Q: What surface of the target does this antibody cover?

A: The target is the chemotaxis protein CheX from Eubacteriales. The antibody Fv covers helices and adjoining loops where hydrophobic side chains lie beside acidic ones. Structures and outcomes here are all computed predictions, with nothing measured in a lab.

Q: Here is the target: MANALTEQEFLSISDQALRKITHHMGLVRLFSQQSESSEDMCTVYTTFEGDYQGSLILCMDTEFLLHLAQQVLDANDVTPQDMEDTAKEFFNVLCGNVSAGLHQSAGLSTRFRIPQFRCGPVAPVPEPGRVLFYTSCRQEGLQLIHYPLPLLKAL

And the starting antibody: VH: EVQLQQSGPGLVKPSQTLSLTCAISGDSVSNRYIRWNWIRQSPSRGLEWLGRTFYFSSWRNDYAVSVKSRITINPDTSKNQFSLQLNSVTPEDTAVYYCARAPGPSFEGGGKSGIDVWGQGTMVTVSS VL: QAVVTQPASVSGSPGQSITISCTGTSSDVGGGLIISWYQQHPGKAPKLIIYEDSKRPSGISYRFSGSKSGNTASLTISGLQAEDEANYYCSSRQFGISFGGGTKVTVL

Structure prediction before any mutation:
Amino acid sequence: MANALTEQEFLSISDQALRKITHHMGLVRLFSQQSESSEDMCTVYTTFEGDYQGSLILCMDTEFLLHLAQQVLDANDVTPQDMEDTAKEFFNVLCGNVSAGLHQSAGLSTRFRIPQFRCGPVAPVPEPGRVLFYTSCRQEGLQLIHYPLPLLKAL
Amino acid sequence: EVQLQQSGPGLVKPSQTLSLTCAISGDSVSNRYIRWNWIRQSPSRGLEWLGRTFYFSSWRNDYAVSVKSRITINPDTSKNQFSLQLNSVTPEDTAVYYCARAPGPSFEGGGKSGIDVWGQGTMVTVSS
Amino acid sequence: QAVVTQPASVSGSPGQSITISCTGTSSDVGGGLIISWYQQHPGKAPKLIIYEDSKRPSGISYRFSGSKSGNTASLTISGLQAEDEANYYCSSRQFGISFGGGTKVTVL
Repeated sequence: MANALTEQEFLSISDQALRKITHHMGLVRLFSQQSESSEDMCTVYTTFEGDYQGSLILCMDTEFLLHLAQQVLDANDVTPQDMEDTAKEFFNVLCGNVSAGLHQSAGLSTRFRIPQFRCGPVAPVPEPGRVLFYTSCRQEGLQLIHYPLPLLKAL
Repeated sequence: EVQLQQSGPGLVKPSQTLSLTCAISGDSVSNRYIRWNWIRQSPSRGLEWLGRTFYFSSWRNDYAVSVKSRITINPDTSKNQFSLQLNSVTPEDTAVYYCARAPGPSFEGGGKSGIDVWGQGTMVTVSS
Repeated sequence: QAVVTQPASVSGSPGQSITISCTGTSSDVGGGLIISWYQQHPGKAPKLIIYEDSKRPSGISYRFSGSKSGNTASLTISGLQAEDEANYYCSSRQFGISFGGGTKVTVL
């Protein structure tokens, strides 16, 4: 059973890290608002372990991920492998910031599994986790999903 | 402190291959946040970017269109170096050649940066 | 590749301010060129003095400042000194690096 304060800190840290990273990459700004989901989505996810055990799932419009990869590689033509690699690195940095934030704010020592990636419609997570919805300045949708338990199966 | 040390011959005959090496100290050629460049400078063309190599999940090479058919840039992780090979040279390839370090985009912060470290330069003359 | 254009020369007296322009011939949709500036003394490699349009690397005098408006970037050298006499190059990043032709600064 996760501490409610720790979950609130987890969500706040995750939201701040996501906005910071996207701002650094010149994606201007993410807005807290629900957009219409594209059926063309990519998902990257992991489970945290140690003093806090929960899962973080990031779902992105494929167009958002395409633009992110183009910026990272300074190239117009990127491959699906480039997009997967970008998503995993982006998420790895996000999770590192979340882990560091949990330590700084609450003294919790955590680690996370190697990020996993899939494309396709957003998979339903068992039992409602907390979901944060975002839209980019290009109307590209993102969802950040917190599930308070370890993920036992691939999504 | 990062330093770049160039080596290679300064005289190359026409139609041969120009080959230079850049040794890196204070950083790694596989640093995923760095782009490793070759640039040349001549009176007639000024500063001219030739290409780069960098590691981001895999190795990537980007080359200037003007030399793309003749150029190869290779990293060597065991020696912490990267090289330039330019095939079929002509006297128009006579220039001072520089290797150069340029930070790229990073999810940890920092935007794209200019070239913050240059090698000492190698004058290469292409002549019979 | 993008083409950036600089004046061939600029001169000033010690203590004055001078400005070097760097103009792109086109810009992409949704962004401007990201401009860096380099100083090169004879016989030496170029040295980065401004990056990301207006940022100074550690160790670069505050007398050097960069700005950008539209398709034109500017390098300003205030309090001109004899050692500022050098060639100055702007560069843009767009699928590689494109350099301007350079500007010779003369201190009178």

How are the residues labelled?

A: Numbering is sequential along each chain, not by an antibody scheme. Binder residues are marked heavy or light, and all others are the target's.

Q: Heavy Phe54 rests on Leu73, heavy Phe56 on Val72, Leu73, Thr86 and Glu89, and light Phe95 on Ala75 and Asn76. In what direction, if any, do heavy Phe54→Trp, heavy Phe56→His and light Phe95→Ile together move binding?

A: Downward, in the prediction. The antibody shifts, with heavy Trp54 on Ala75, heavy His56 keeping only Leu73, and light Ile95 adding Asp74. Heavy Tyr33 loses its hydrogen bond to Glu89. Reduced packing against the helices may be the cost, but no single replacement can be blamed.

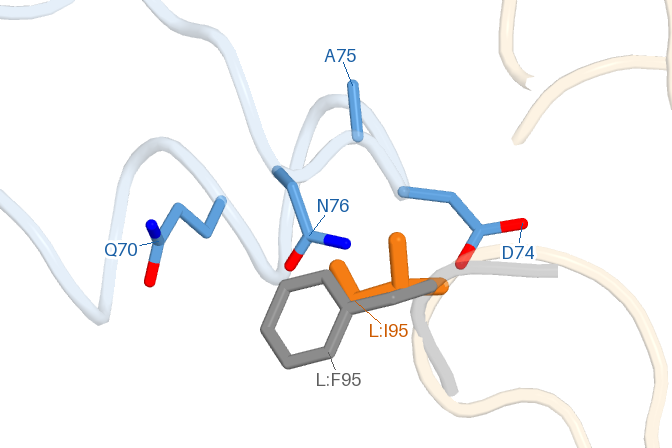
Light Phe95→Ile, old binder overlaid on the new pose, with the old side chain gray, the new orange, and target Gln70, Asp74, Ala75 and Asn76 blue. Dashes in these pictures mark polar contacts in a single prediction; a bond that most other predictions lack is treated as absent in the text.

Q: True or false: heavy Phe56→Gly alone, removing that CDR-H2 ring from Val72, Leu73, Thr86 and Glu89, loosens binding.

A: True, predicted binding is far weaker. No reliable placement of the antibody emerges. The ring probably anchors the interface, and glycine may also make the loop too flexible.

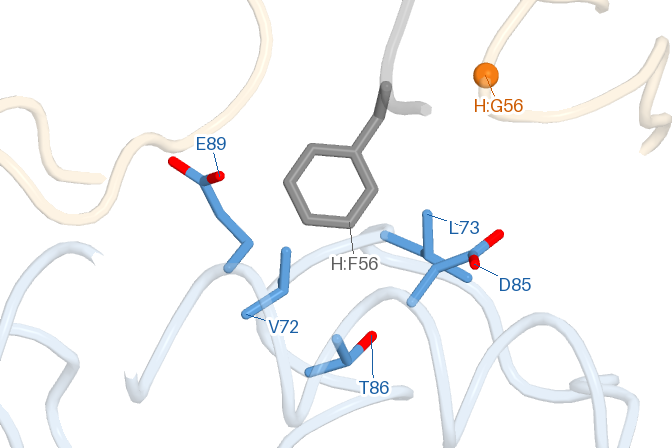
Heavy Phe56→Gly beside target Val72, Leu73, Asp85, Thr86 and Glu89.

Q: Heavy Ser113 in CDR-H3 has no lasting contact with the target. Does heavy Ser113→His impair binding?

A: No, predicted binding is left intact. Histidine finds no partner either, which likely explains the tolerance. Serine stays.

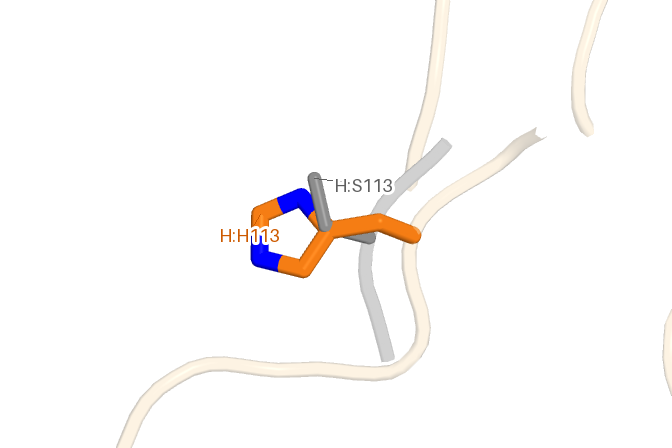
Heavy Ser113→His, with no target residue near enough to draw.

Q: Heavy Glu108 lies against Val93. Which way does binding move with heavy Glu108→Leu, plus heavy Phe56→Val at the helical patch and light Phe95→Tyr over Ala75 and Asn76?

A: Downward, as modelled. The pose changes, heavy Val56 only grazes Leu73, and heavy Leu108 leaves the target, although light Tyr95 adds Gln70. Valine may be too small to fill the ring's space, but its effect is not isolated.

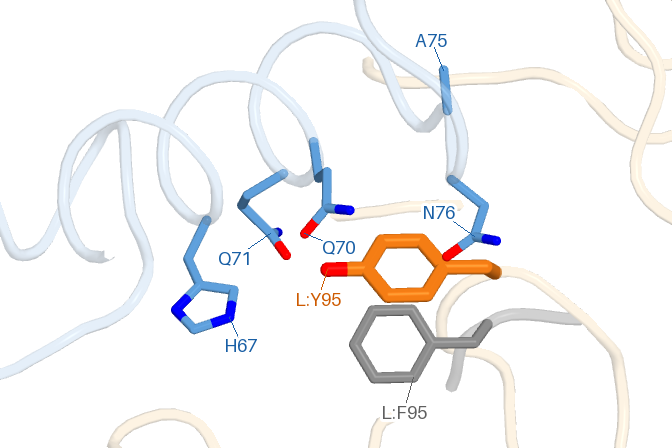
Light Phe95→Tyr near target His67, Gln70, Gln71, Ala75 and Asn76, old binder overlaid on the new pose.

Q: Heavy Arg52 forms a salt bridge with Asp74, heavy Ser57 meets Asp85, and heavy Gly109 brushes His24. True or false: a mutant with heavy Arg52→Lys, Ser57→Gly and Gly109→Ser binds less tightly.

A: True, by prediction. Heavy Lys52 keeps the bridge and heavy Ser109 still brushes His24. Heavy Gly57 loses Asp85 and heavy Glu108 loses Val93, which may outweigh a new bridge from heavy Arg60 to Asp85.

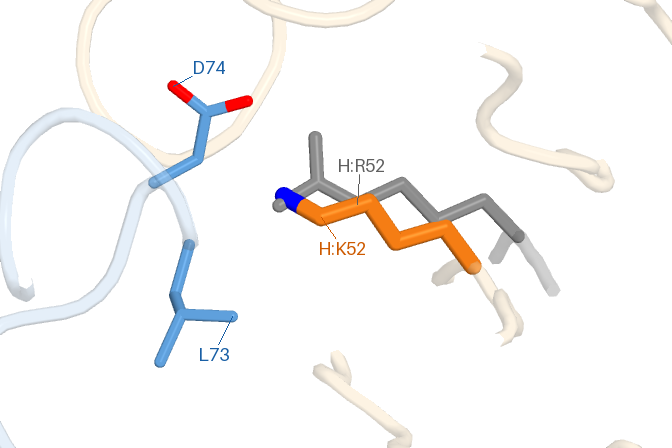
Heavy Arg52→Lys beside target Leu73 and Asp74.

Q: Heavy Phe107 nestles among Ile21, Met25, Leu68, Val72, Glu89, Phe90 and Val93, heavy Lys112 pairs with Asp74, and light Gln94 has no stable partner. Do heavy Phe107→Asn, heavy Lys112→Arg and light Gln94→Arg impair binding?

A: No, they improve predicted binding, and all three enter the working design. Heavy Asn107 touches Val93 and hydrogen-bonds through its backbone to His24. Heavy Arg112 trades the salt bridge for packing against Gln71, and light Arg94 skims Asp74. The new polar contact or the added positive charge might help, but the credit cannot be divided.

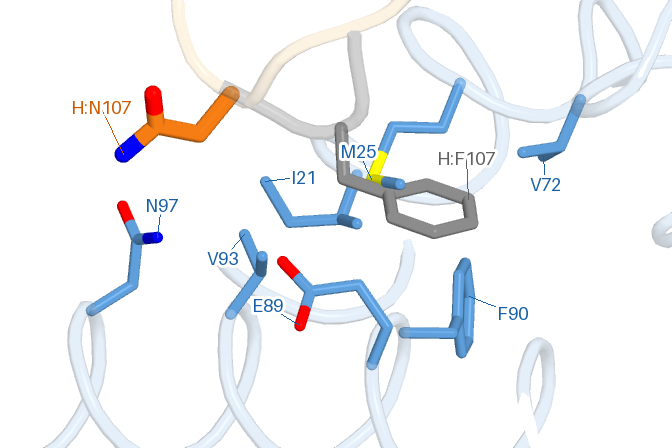
Heavy Phe107→Asn among target Ile21, Met25, Val72, Glu89, Phe90, Val93 and Asn97.

Q: Heavy Gly109 brushes His24, light Gly30 grazes Gln71, and the backbone of light Gly96 hydrogen-bonds to Asp74. Where do heavy Gly109→Lys, light Gly30→Ser and light Gly96→Leu take binding?

A: Downward, as computed. Heavy Lys109 still brushes His24, but both light positions disengage. Light Arg93 gains a bridge to Asp74, while heavy Arg60 loses Leu73 and Asp82, and heavy Asn107 its bond to His24. The glycines may permit loop shapes that larger residues resist.

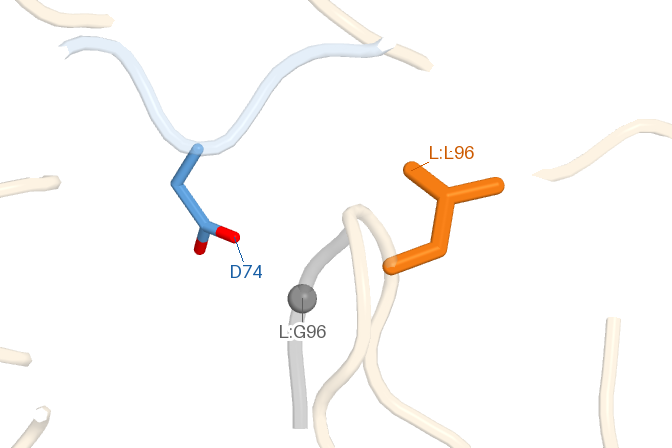
Light Gly96→Leu beside target Asp74.

Q: Heavy Pro105 in CDR-H3 sits against Val72. True or false: the heavy Pro105→Ala mutant binds less tightly than the working design.

A: True, weaker binding is expected. Alanine only skims Met25 and Val72, and light Gly96 loses its bond to Asp74. Proline probably supplies both hydrophobic surface and loop stiffness.

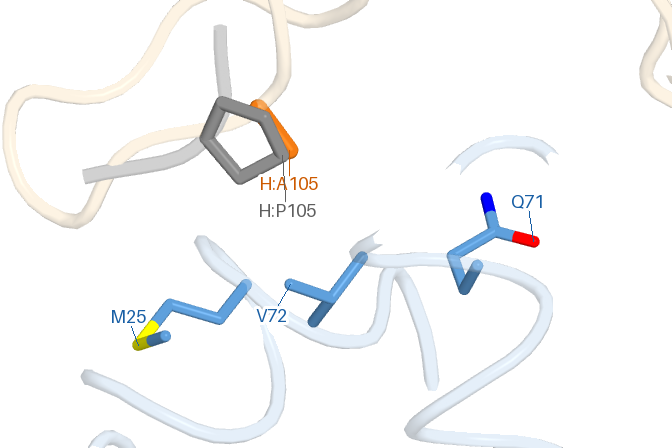
Heavy Pro105→Ala beside target Met25, Gln71 and Val72.

Q: Heavy Phe54 contacts Leu73, and light Arg93 has no steady partner. Light Phe95 now covers Asp74, Ala75 and Asn76, its backbone bonded to Asp74. Do heavy Phe54→Ile, light Arg93→Leu and light Phe95→Ala impair binding?

A: Yes, modelled binding is impaired. The new residues make only glancing contacts: heavy Ile54 with Leu73, light Leu93 with Asp74, and light Ala95 with Asp74 and Asn76. Losing broad aromatic faces over this stretch is a plausible cause.

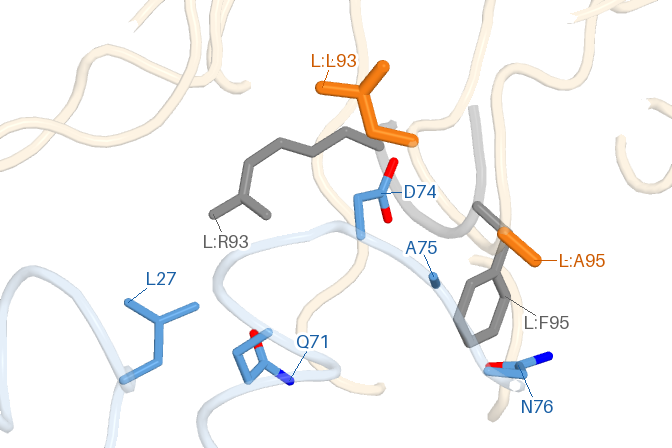
Light Phe95→Ala and Arg93→Leu near target Leu27, Gln71, Asp74, Ala75 and Asn76.

Q: Heavy Arg32 in CDR-H1 leans on Glu89 and forms a salt bridge with it. In what direction, if any, does heavy Arg32→Lys move binding?

A: Upward, in the prediction, and lysine joins the working design. It keeps the same packing and salt bridge, so the contacts do not explain the gain.

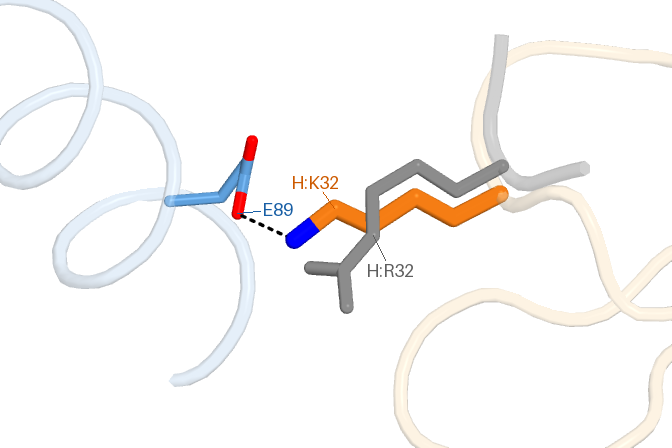
Heavy Arg32→Lys beside target Glu89.

Q: Take heavy Lys32→Arg at that bridge, heavy Ser106→Thr where serine grazes His24 and Met25, and light Phe95→Gly over Asp74, Ala75 and Asn76. True or false: this mutant binds less tightly.

A: True, and the predicted loss is large. Heavy Arg32 and Thr106 keep those contacts, but light Gly95 holds Asp74 only by backbone hydrogen bonds, and heavy Pro105 loses its packing against Val72. Undoing the favorable lysine and removing the ring probably both contribute.

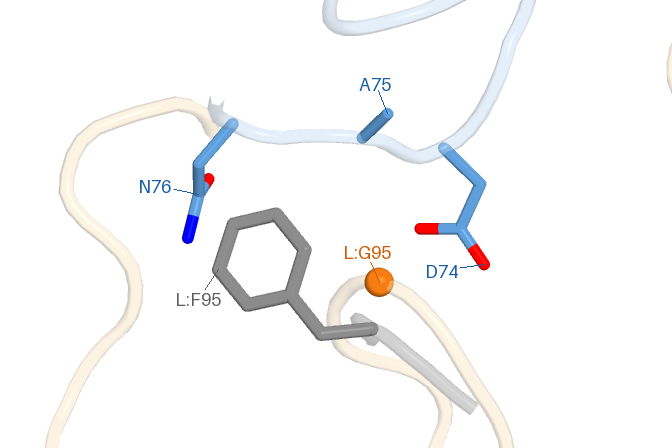
Light Phe95→Gly beside target Asp74, Ala75 and Asn76.

Q: Heavy Lys32 pairs with Glu89, heavy Phe54 now just brushes Leu73, and heavy Phe56 spans Val72, Leu73, Asp85, Thr86 and Glu89. Do heavy Lys32→His, Phe54→Tyr and Phe56→Tyr impair binding?

A: Yes, severely, as modelled. The antibody shifts, heavy His32 lets go of Glu89, and heavy Tyr56 loses Asp85 and Thr86, while heavy Tyr54 still brushes Leu73. Mostly neutral histidine likely substitutes poorly for lysine, and the added hydroxyls may fit badly.

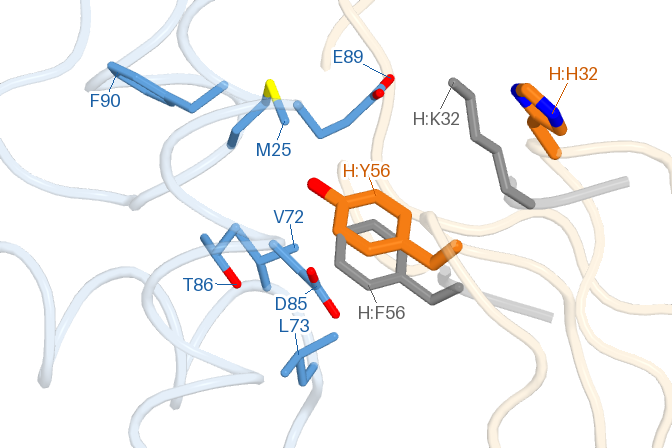
Heavy Phe56→Tyr and Lys32→His near target Met25, Val72, Leu73, Asp85, Thr86, Glu89 and Phe90.

Q: Heavy Arg52 grips Asp74, heavy Arg60 touches Leu73 and bridges Asp82 and Asp85, and light Gly31 has no regular contact. Which way do heavy Arg52→Thr, heavy Arg60→Lys and light Gly31→Glu move binding?

A: Downward, by prediction. Heavy Lys60 keeps its bridges and light Glu31 meets Leu27, but heavy Thr52 no longer reaches Asp74. That lost charge pair is a likely contributor.

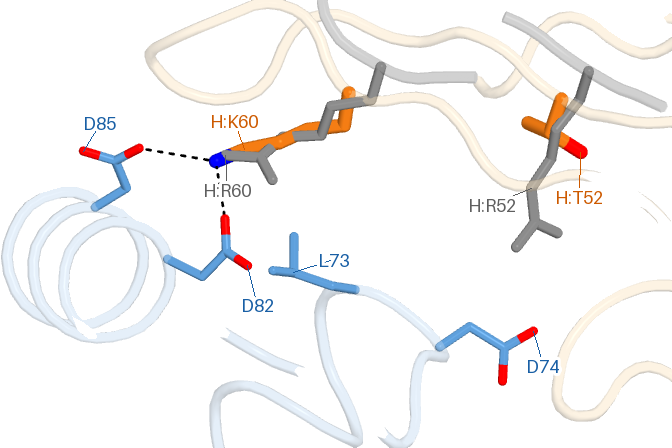
Heavy Arg60→Lys and Arg52→Thr near target Leu73, Asp74, Asp82 and Asp85.

Q: Heavy Arg35 hydrogen-bonds to the backbone of Val72, heavy Phe56 fills its helical patch, and heavy Asn107 contacts His24, Val93 and Asn97. True or false: heavy Arg35→Met, Phe56→Val and Asn107→Tyr loosen binding.

A: True, computed binding falls sharply. There is no dependable pose from which to read contacts. Shrinking heavy Phe56 fits the earlier losses, though the other replacements may matter too.

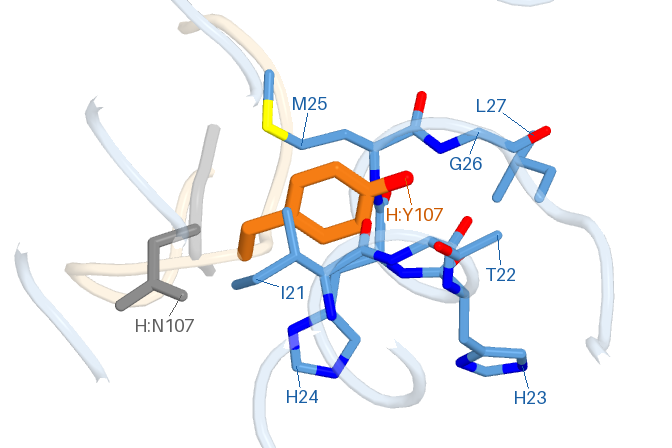
Heavy Asn107→Tyr near target Ile21 through Leu27, the mutant overlaid on the earlier pose.

Q: Heavy Ser58 in CDR-H2 makes no consistent contact. Does heavy Ser58→Arg impair binding?

A: No, it improves predicted binding and is carried forward. Arginine forms a salt bridge with Asp82. Its long, positive side chain apparently reaches an acid that serine cannot.

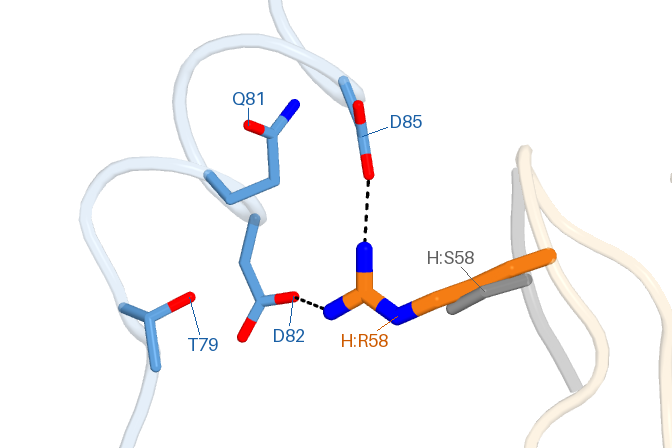
Heavy Ser58→Arg beside target Thr79, Gln81, Asp82 and Asp85.

Q: Heavy Asn107 now hydrogen-bonds to Lys20, His24 and Asn97 and touches Val93. In what direction, if any, does heavy Asn107→Phe move binding?

A: Predicted binding stays about put, so asparagine remains. The ring returns to the hydrophobic pocket around Ile21, Met25 and Phe90, while heavy Tyr33 loses its bond to Glu89. Packing and hydrogen bonding seem to trade evenly. The earlier gain may therefore owe more to heavy Arg112 or light Arg94, though neither is isolated.

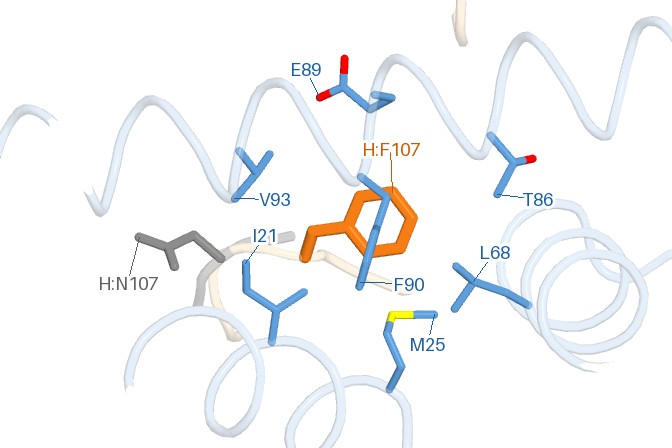
Heavy Asn107→Phe among target Ile21, Met25, Leu68, Thr86, Glu89, Phe90 and Val93.

Q: Light Arg93 in CDR-L3 now skims Asp74. True or false: the light Arg93→Gln mutant binds less tightly.

A: False, predicted binding is roughly equal, and arginine stays. Glutamine makes no lasting contact and heavy Phe56 slips off Asp85, suggesting that neither contact matters much here.

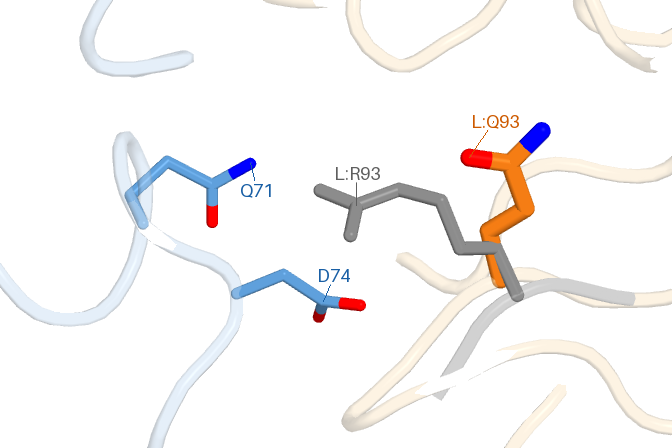
Light Arg93→Gln beside target Gln71 and Asp74.

Q: Which design comes out best overall?

A: The one carrying heavy Arg32→Lys, Ser58→Arg, Phe107→Asn and Lys112→Arg, plus light Gln94→Arg. It is predicted to bind far better than the start, with a confidently modelled interface.

Its sequence is: VH: EVQLQQSGPGLVKPSQTLSLTCAISGDSVSNKYIRWNWIRQSPSRGLEWLGRTFYFSRWRNDYAVSVKSRITINPDTSKNQFSLQLNSVTPEDTAVYYCARAPGPSNEGGGRSGIDVWGQGTMVTVSS VL: QAVVTQPASVSGSPGQSITISCTGTSSDVGGGLIISWYQQHPGKAPKLIIYEDSKRPSGISYRFSGSKSGNTASLTISGLQAEDEANYYCSSRRFGISFGGGTKVTVL

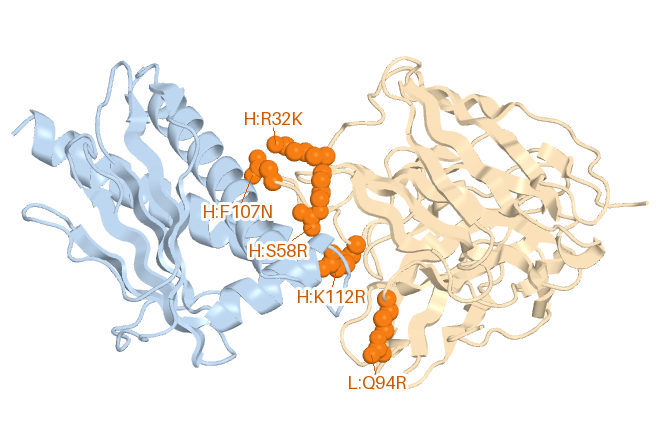
The whole final complex, target pale blue and binder pale orange, with side chains that differ from the start as orange spheres.

Q: What does this target want from a binder?

A: The predictions favor hydrophobic packing bordered by positive charge. Heavy Phe56 and Pro105 cover the patch around Val72, and each suffers when shrunk alone. Phenylalanine also appears preferable at heavy 54, against Leu73, and at light 95, over Asp74 to Asn76, though that evidence comes from combined replacements.

The target's acids favor long, basic partners: heavy Lys32 for Glu89, heavy Arg52 for Asp74, heavy Arg58 for Asp82, and heavy Arg60 for Asp82 and Asp85. Heavy Tyr33, heavy Arg35 and the backbone of light Gly96 add hydrogen bonds, while heavy 107 accepts either asparagine or phenylalanine.

The predictions argue against replacing heavy Phe56 or Pro105 and, less directly, against removing the charge at heavy 32 or 52, stripping the ring from light 95, or adding bulk at light 96.